Biochemist: The target is the protein component of bacterial ribonuclease P: MKPRFRITRAIDFKRVRHLGKTYTHPLAVLKIAQGEAENSRAGIITGKSIGNAVVRNRAKRRLRATLSKFLPFLIKPSDLLVIAREPINNATSVDLINAVKQLLNRAELIDSEDYDAGRPAS

The starting binder is an antibody Fv: VH: QVQLVQSGAEVKKPGASVKVSCKASGYTFTFYFMHWVRQAPGQGLEWMGRIHAFRGITKYAPRLQDRVTMTRDTSTSTVYMELSSLRSEDTAVYYCARVDGHRGLDYWGQGTTVTVSS VL: DVVMTQSPLSLPVTLGQPASISCKSSQSLLNSDGNNYLHWFQQRPGQSPRRLIYKGSNRDSGVPDRFSGSGSGTDFTLKISRVEAEDVGVYYCMQKLKIPNTFGQGTRLEIK

Folding the sequences together gives this model.
Amino acid sequence: MKPRFRITRAIDFKRVRHLGKTYTHPLAVLKIAQGEAENSRAGIITGKSIGNAVVRNRAKRRLRATLSKFLPFLIKPSDLLVIAREPINNATSVDLINAVKQLLNRAELIDSEDYDAGRPAS
Amino acid sequence: QVQLVQSGAEVKKPGASVKVSCKASGYTFTFYFMHWVRQAPGQGLEWMGRIHAFRGITKYAPRLQDRVTMTRDTSTSTVYMELSSLRSEDTAVYYCARVDGHRGLDYWGQGTTVTVSS
Amino acid sequence: DVVMTQSPLSLPVTLGQPASISCKSSQSLLNSDGNNYLHWFQQRPGQSPRRLIYKGSNRDSGVPDRFSGSGSGTDFTLKISRVEAEDVGVYYCMQKLKIPNTFGQGTRLEIK
């Protein structure tokens, strides 16, 4: 995920965590606030509940790869936090893409025509 | 308060082009798609295409894709629709309309009459 | 293309009586997210269209409660419980699930 698509400041993490609207899926939780940058940005949270450092780093890399498929195409500038849940460890790449797509659709951040078309961001 | 104000009526000859503007105010322009819909005299509504105000990415109705171009200018909060190689069948009222997420088209411009006659 | 078929195309109604407009789509408009991507618009004479109902059954802000939408999948209905003089105009259903987006032919509501 390119640096311009990452939330880097602690204040931005805190803002989205506290003020963001929340959408839940078995694999992940999505929090969304109005974007404060020219483009959409995302941060990823992998808590100890999902495993050790190796497991958490793998989940983070998988979520970054998945989010990079969607972030350039969101219909409005948004700041996102994606919080991994333990079942992510056994999810396929297709499952993860579908989970993120469902969450973004519920947040109305992807066009309804694009969601039904089944288009992966890849 | 949301407003979509379109450019004035146009009379064109077959083979010419027309460019209609739609100036948005009262909301954050880059947060919404803009659609163009036309209505021939006494006829129903025909969807022409849409433009992503933030990204500038477009999708057009297949019937029109070779003749229609939609652009936007984020500095003036204005969307443009250009239709080339005009025919008498292109005589219509042309509307811009804002997308409300997944809830359809919530605000419409006043319409721009384009008349194509020999 | 998703074909949207309205009936009736002409609907003369006596003031104070109910009106019902049918809209049928050639494909299901029920998305995997559980929403029907079907919207209803009113166009009064000489005016731009106005949204009445979104996602099949949700009344837009400022729309009188005598208007209601129902249905799912391929069959949708717009009802007016008691028609008033200001309801004169053309009513359109629209699908926004597939590109190109498509409208029904319109139903012209007139007062007898």
């Amino acid at each position: 995920m390119k640096p311009r698509f990452r939330i880097t400041r602690a204040i931005d993490f805190k803002r989205v965590r506290h003020l963001g609207k929340t959408y839940t899926h078995p694999l992940a939780v999505l929090k969304i606030a109005q974007g404060e940058a020219e483009n959409s940005r995302a941060g990823i949270i992998t808590g100890k509940s999902i495993g050790n450092a190796v497991v958490r780093n793998r989940a983070k890399r998988r979520l970054r790869a998945t989010l990079s498929k969607f972030l350039p195409f969101l219909i409005k500038p948004s700041d996102l936090l994606v919080i991994a849940r333990e079942p992510i460890n056994n999810a396929t790449s297709v499952d993860l893409i579908n989970a993120v797509k469902q969450l973004l659709n519920r947040a109305e951040l992807i066009d309804s025509e694009d969601y039904d078309a089944g288009r992966p961001a890849s | 308060q949301v407003q979509l104000v379109q450019s004035g009526a146009e009379v064109k000859k077959p083979g010419a082009s027309v460019k209609v503007s739609c100036k948005a105010s009262g909301y954050t322009f880059t947060f919404y798609f803009m659609h163009w819909v036309r209505q021939a005299p006494g006829q129903g509504l025909e969807w022409m295409g849409r433009i992503h105000a933030f990204r500038g990415i477009t999708k057009y109705a297949p019937r029109l894709q070779d003749r229609v171009t939609m652009t936007r200018d984020t500095s003036t909060s204005t969307v443009y629709m250009e239709l080339s190689s005009l025919r008498s069948e292109d005589t219509a009222v042309y509307y811009c309309a804002r997308v409300d997420g997944h809830r359809g088209l919530d605000y419409w411009g006043q319409g721009t009459t384009v008349t194509v006659s020999s | 293309d998703v074909v949207m078929t309205q009936s009736p195309l002409s609907l003369p109604v006596t003031l104070g009586q109910p009106a019902s407009i049918s809209c049928k789509s050639s494909q299901s408009l029920l998305n995997s997210d559980g929403n029907n991507y079907l919207h209803w618009f009113q166009q009064r004479p000489g005016q731009s269209p106005r949204r009445l109902i979104y996602k099949g059954s949700n009344r837009d802000s400022g729309v009188p409660d005598r208007f209601s939408g129902s249905g799912s999948g391929t069959d949708f209905t717009l009802k007016i419980s008691r028609v008033e003089a200001e309801d004169v105009g053309v009513y359109y259903c629209m699908q926004k699930l597939k590109i190109p987006n498509t409208f029904g032919q319109g139903t012209r509501l007139e007062i007898k």

Where do they meet?

Structural biologist: Mainly along two target stretches: the Pro72 to Pro77 loop, and the acidic run of loop and helix from Asn105 to Asp116. Every structure and binding effect here is computed by a predictive model, not measured. Numbering is sequential along each chain. Binder residues are marked VH or VL; unmarked residues are the target's.

Biochemist: Are VH His102Leu and VL Lys96Ser together expected to increase affinity?

Structural biologist: No, a large decrease is expected. VH His102, in CDR-H3, rests against Asn105, Glu108 and Ser112 and hydrogen-bonds to the Ile110 backbone. VL Lys96, in CDR-L3, forms salt bridges with Asp111 and Glu113. Leucine lacks the hydrogen-bonding ring and serine the charge, but the variant has no reliable placement, and this round cannot apportion blame.

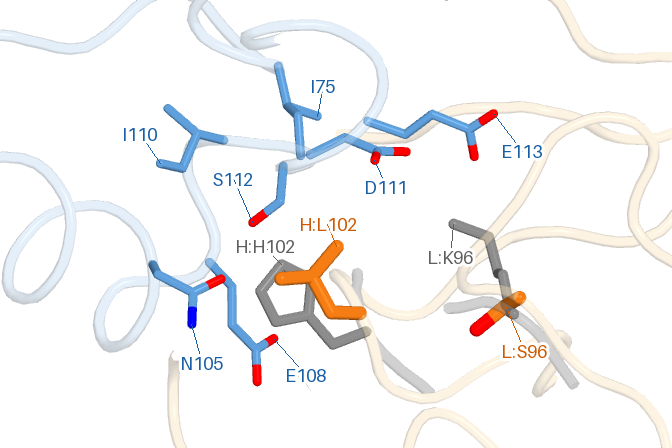
VH His102Leu and VL Lys96Ser, with old side chains gray, new ones orange, and target residues, including Glu108, Asp111 and Glu113, blue. The close-ups each come from a single predicted structure, whose polar contacts are dashed; the description keeps to bonds found in a majority of the models.

Biochemist: Does VH His102Ile strengthen or weaken the complex?

Structural biologist: It is predicted to weaken it greatly, leaving no trustworthy arrangement to inspect. Isoleucine's branched, nonpolar side chain cannot hydrogen-bond to Ile110 and probably suits these polar surroundings poorly.

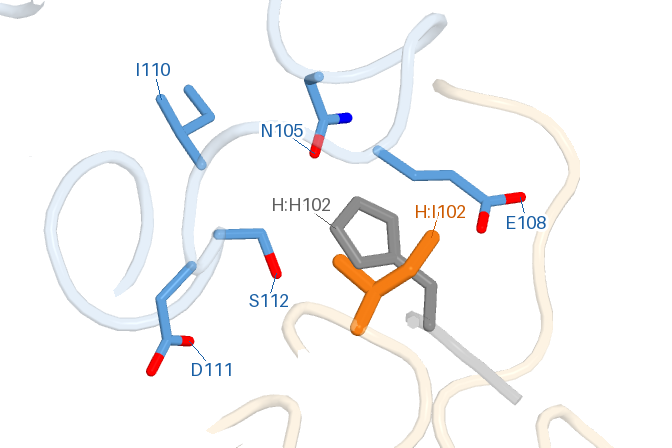
VH His102Ile beside target Asn105, Glu108, Ile110 and Ser112.

Biochemist: Does binding survive VH His52Tyr intact?

Structural biologist: No, predicted binding weakens. VH His52, in CDR-H2, lies against Ile75 and hydrogen-bonds to the backbone of Leu74 and Ile75. Tyrosine's contacts are uncertain, but its larger ring may not fit so near the target's main chain.

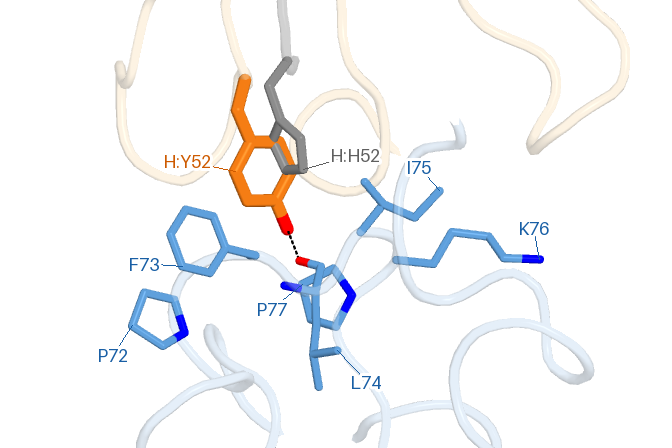
VH His52Tyr beside the target loop from Pro72 to Pro77.

Biochemist: True or false: with VH His102Leu alone, binding is less tight than for the baseline, our best design so far.

Structural biologist: True, far less tight in the prediction, again without a dependable placement. Losing histidine's fit and its bond to Ile110 apparently suffices to do the damage, so the effect of VL Lys96Ser remains unknown.

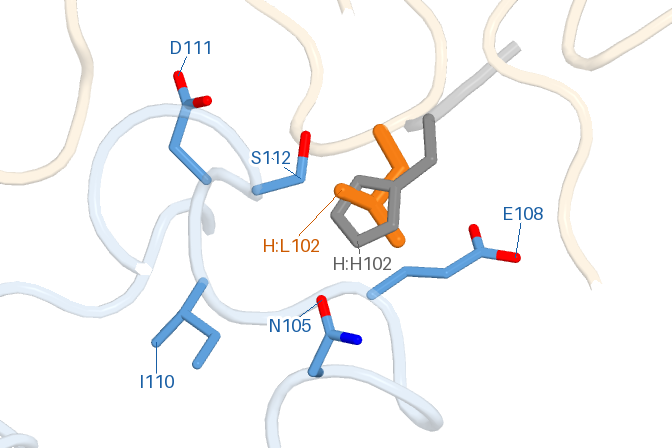
VH His102Leu beside target Asn105, Glu108, Ile110 and Ser112.

Biochemist: Is VH Phe31Asn expected to raise affinity?

Structural biologist: Yes, an increase is expected, and this becomes the baseline. The CDR-H1 phenylalanine leans on Gln34, Lys76 and Pro77. Asparagine gives up Pro77, keeps Lys76 and hydrogen-bonds to Gln34. An amide seems a better partner for these polar side chains than a hydrophobic ring.

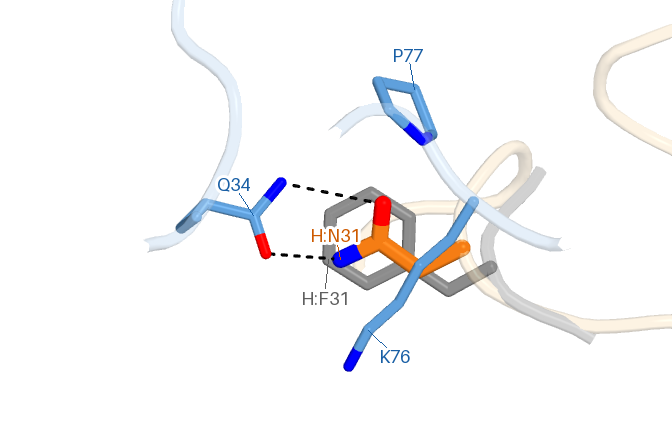
VH Phe31Asn with target Gln34, Lys76 and Pro77.

Biochemist: Does adding VH His52Thr make the complex stronger or weaker?

Structural biologist: Stronger, the model predicts, so it is carried forward. Histidine's bonds to the Leu74 and Ile75 backbone disappear, and threonine makes no persistent target contact, so contacts don't explain the gain. Since tyrosine does worse here, a smaller residue may simply let the neighbouring loops settle.

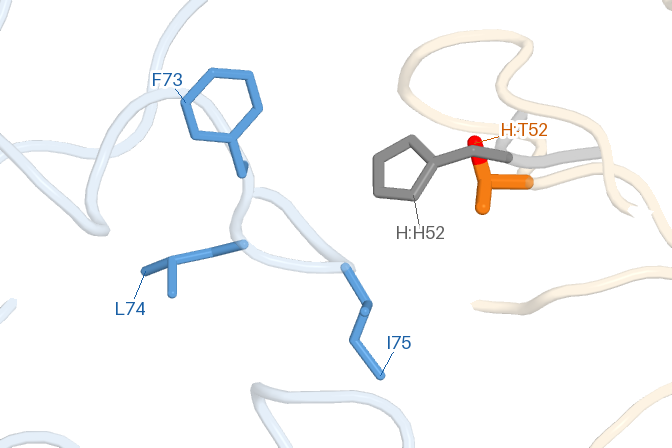
VH His52Thr with target Phe73, Leu74 and Ile75.

Biochemist: Does binding withstand VL Asn31Tyr with VL Lys55Arg?

Structural biologist: No, it is predicted to weaken sharply. In the baseline, VL Asn31 in CDR-L1 only grazes Ser112 and Tyr115, while VL Lys55 in CDR-L2 pairs with Glu108. Arginine keeps the charge, so added bulk at either position may be the trouble, though no clear complex emerges to show it.

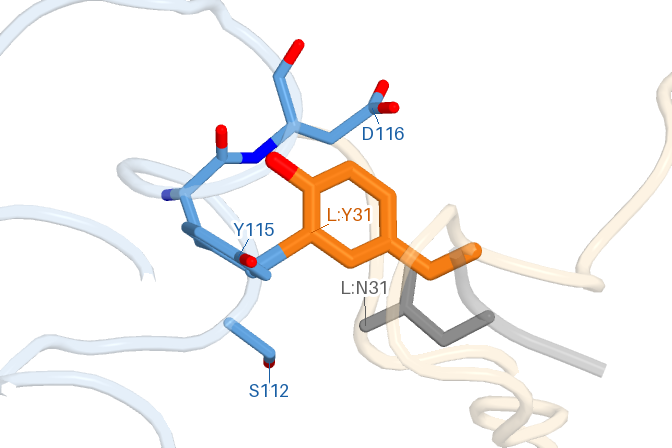
VL Asn31Tyr near target Ser112, Tyr115 and Asp116.

Biochemist: True or false: the VH Arg103Asn variant binds less tightly than the baseline.

Structural biologist: True, by a wide predicted margin. VH Arg103, in CDR-H3, forms a salt bridge with Glu108. The variant's position is unresolved, but short, neutral asparagine cannot supply that charge pairing, which probably explains the loss.

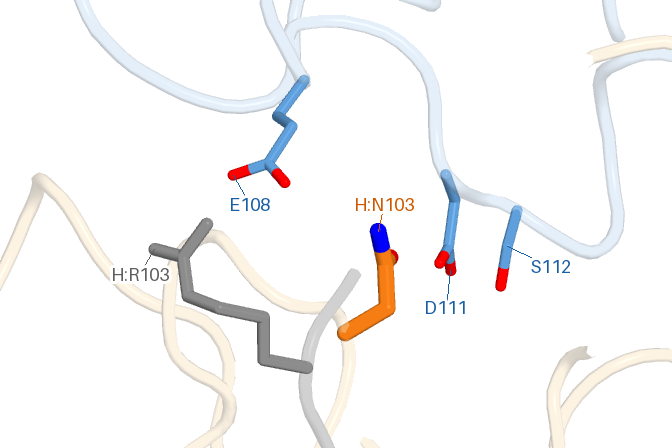
VH Arg103Asn overlaid on the baseline's pose, with target Glu108, Asp111 and Ser112.

Biochemist: Should we expect higher affinity from VL Lys98Leu?

Structural biologist: No, essentially no change is expected, and the baseline stays. This CDR-L3 lysine now only brushes Glu113, and leucine merely skims Glu113, Ala117 and Arg119. Elsewhere, the VL Ser32 backbone gains a hydrogen bond to Asp116. The lysine's charge seems dispensable at so marginal a contact.

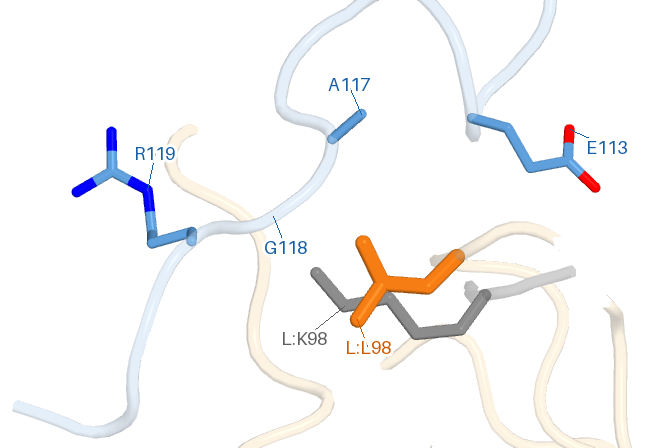
VL Lys98Leu near target Glu113, Ala117 and Arg119.

Biochemist: Does VL Ile99Ala strengthen or weaken the complex?

Structural biologist: Neither, as modelled, so it isn't kept. Trimming this CDR-L3 side chain loosens its packing against Glu113, while VH Lys59 gains a salt bridge to that glutamate and the VL Ser32 backbone bonds to Asp116. Those changes may cancel out.

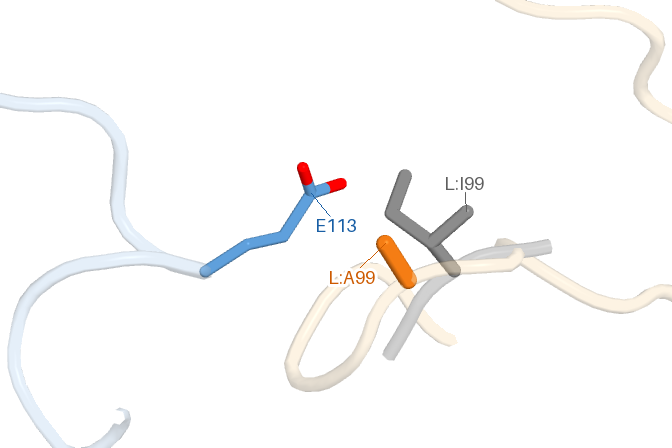
VL Ile99Ala beside target Glu113.

Biochemist: Does binding come through VH Arg103Tyr plus VL Tyr37Phe intact?

Structural biologist: No, computed binding falls steeply, with no credible placement. Tyrosine cannot replace the salt bridge to Glu108, and the CDR-L1 ring that sits against Ser112 loses its hydroxyl. The earlier asparagine result makes the missing arginine a suspect, but this round doesn't separate the substitutions.

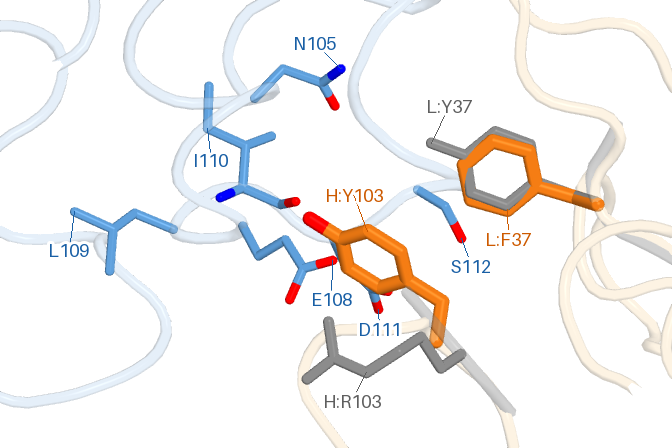
VH Arg103Tyr and VL Tyr37Phe overlaid on the baseline's pose, with target Asn105, Glu108 and Ser112.

Biochemist: True or false: combining VL Ser32Phe and VL Lys96His loosens binding.

Structural biologist: True, it is predicted to be less tight. In CDR-L1, phenylalanine trades serine's glancing contact with Tyr115 and Asp116 for packing against Gln102 and Asn105. VL His96 keeps its backbone hydrogen bond to Ser112 but lacks lysine's salt bridges to Asp111 and Glu113. Lost charge pairing plausibly outweighs the new packing.

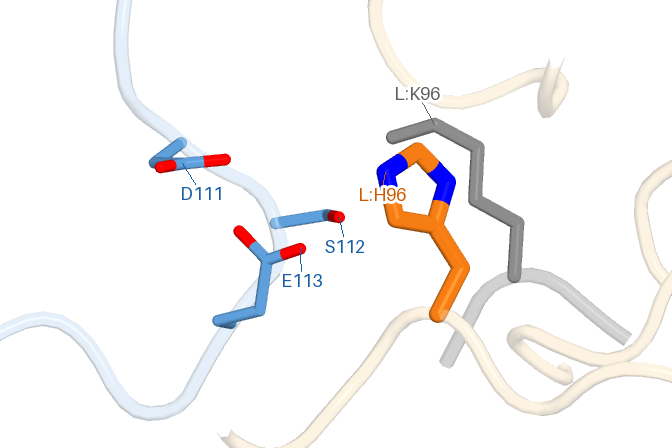
VL Lys96His with target Asp111, Ser112 and Glu113.

Biochemist: Is VH Arg50Phe expected to increase affinity?

Structural biologist: No, a large drop is expected. VH Arg50, in CDR-H2, makes a salt bridge with Asp111. The new contacts cannot be assigned, but a nonpolar ring would probably leave that carboxylate less well compensated.

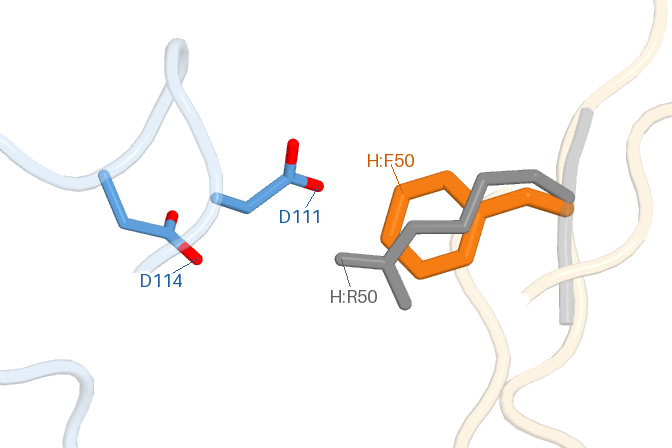
VH Arg50Phe overlaid on the baseline's pose, with target Asp111 and Asp114.

Biochemist: Do VL Ser32His and VL Lys55Asn together strengthen or weaken the complex?

Structural biologist: They weaken it severely in the prediction, and its geometry becomes uncertain. Histidine adds bulk where serine lightly meets Tyr115 and Asp116, and asparagine removes a charge paired with Glu108. Either could be responsible.

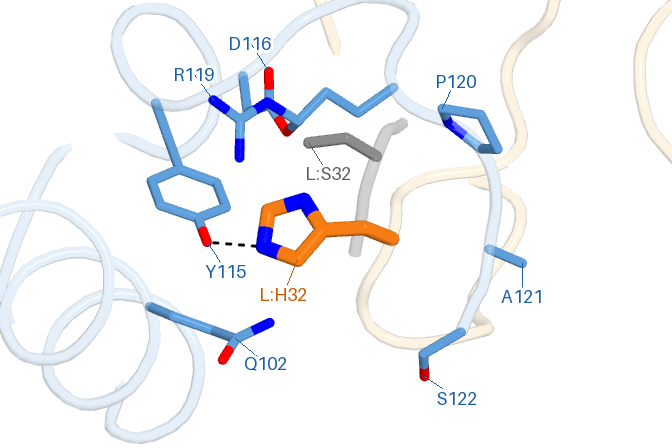
VL Ser32His near target Gln102, Tyr115, Asp116 and Arg119.

Biochemist: Does binding survive VH Phe33Ala with VL Leu97Ser?

Structural biologist: Yes, and it is predicted to improve greatly, so both join the baseline. VH Phe33, in CDR-H1, presses against Ile75 and Asp111, whereas alanine scarcely reaches Ile75. In CDR-L3, serine, like leucine, only grazes Ser112 and Glu113.

The gains appear elsewhere: VH Ile57 meets Phe73, VH Lys59 pairs with Asp111, and VL Asn31 hydrogen-bonds to the Ser112 backbone. Meanwhile, VL Lys55 loses its bridge to Glu108, and VL Lys96 loses its bridge to Asp111 and its packing against Glu113. Removing bulk may let the Fv reseat, though neither substitution can take the credit alone.

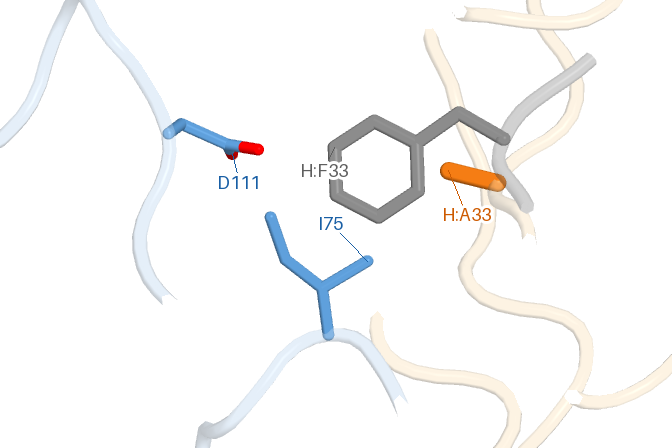
VH Phe33Ala with target Ile75 and Asp111.

Biochemist: True or false: the variant with VH Phe54Tyr and VL Asp33Phe binds less tightly than this baseline.

Structural biologist: True, according to the prediction. In CDR-H2, tyrosine keeps most of phenylalanine's packing, exchanges Glu38 for Leu74 and hydrogen-bonds to Ser40. In CDR-L1, phenylalanine retains Tyr115 and reaches Gln102 and Arg106 but loses aspartate's hydrogen bond to Asn105.

Around them, hydrogen bonds form from VH His102 to the Ser112 backbone, VL Ser32 to Tyr115, and VL Tyr37 to Asn105. However, VH Arg55 lets go of Asn39, and VL Asn31 of Ser112 and Asp116. These mixed changes don't clearly explain the decline.

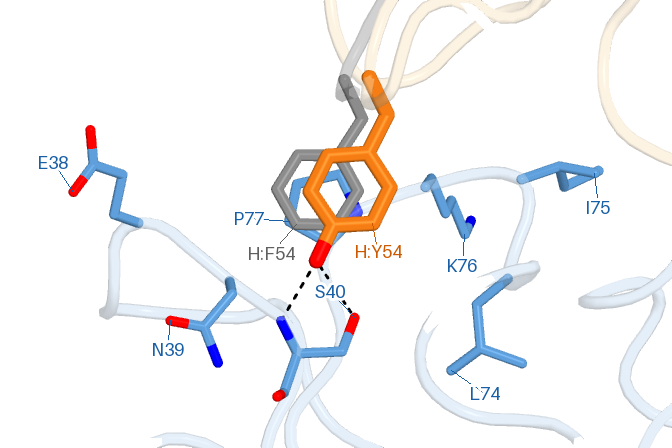
VH Phe54Tyr with target Glu38 to Ser40 and Leu74 to Pro77.

Biochemist: Which design is best overall?

Structural biologist: The one carrying VH Phe31Asn, VH Phe33Ala, VH His52Thr and VL Leu97Ser, predicted to bind far better than the start: VH: QVQLVQSGAEVKKPGASVKVSCKASGYTFTNYAMHWVRQAPGQGLEWMGRITAFRGITKYAPRLQDRVTMTRDTSTSTVYMELSSLRSEDTAVYYCARVDGHRGLDYWGQGTTVTVSS VL: DVVMTQSPLSLPVTLGQPASISCKSSQSLLNSDGNNYLHWFQQRPGQSPRRLIYKGSNRDSGVPDRFSGSGSGTDFTLKISRVEAEDVGVYYCMQKSKIPNTFGQGTRLEIK

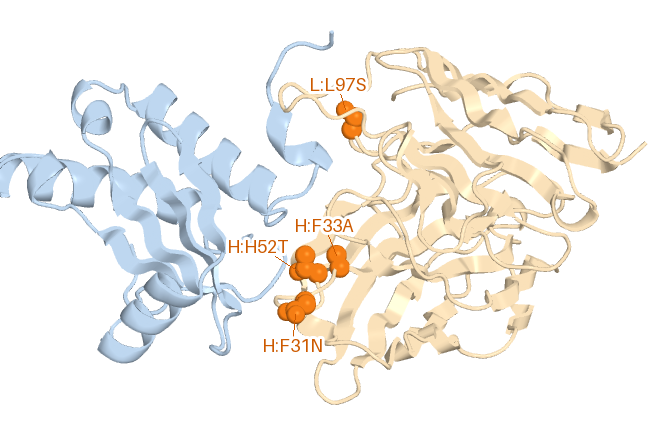
The whole final complex, with the target pale blue, the binder pale orange and side chains differing from the start as orange spheres.

Biochemist: What does this target want from a binder?

Structural biologist: The predictions favor positive side chains facing its acidic stretch, especially VH Arg50 at Asp111 and VH Arg103 at Glu108, with the polar ring of VH His102 bonding to the Ile110 backbone. Single substitutions support each of these. VL Lys96 at Glu113, VL Asp33 at Asn105 and VH Phe54 against Ile75 to Pro77 also look worth keeping, though they are changed only in paired substitutions.

Nearby, the predictions favor modest side chains: an amide at VH position 31, threonine at VH 52, and alanine at VH 33 together with serine at VL 97. VL 98 and VL 99 tolerate the substitutions tried. The changes to avoid, on this evidence, are neutralizing those arginines, making VH 102 aliphatic and enlarging VH 52. Every variant adding a ring to CDR-L1 also fares worse, though always alongside another substitution.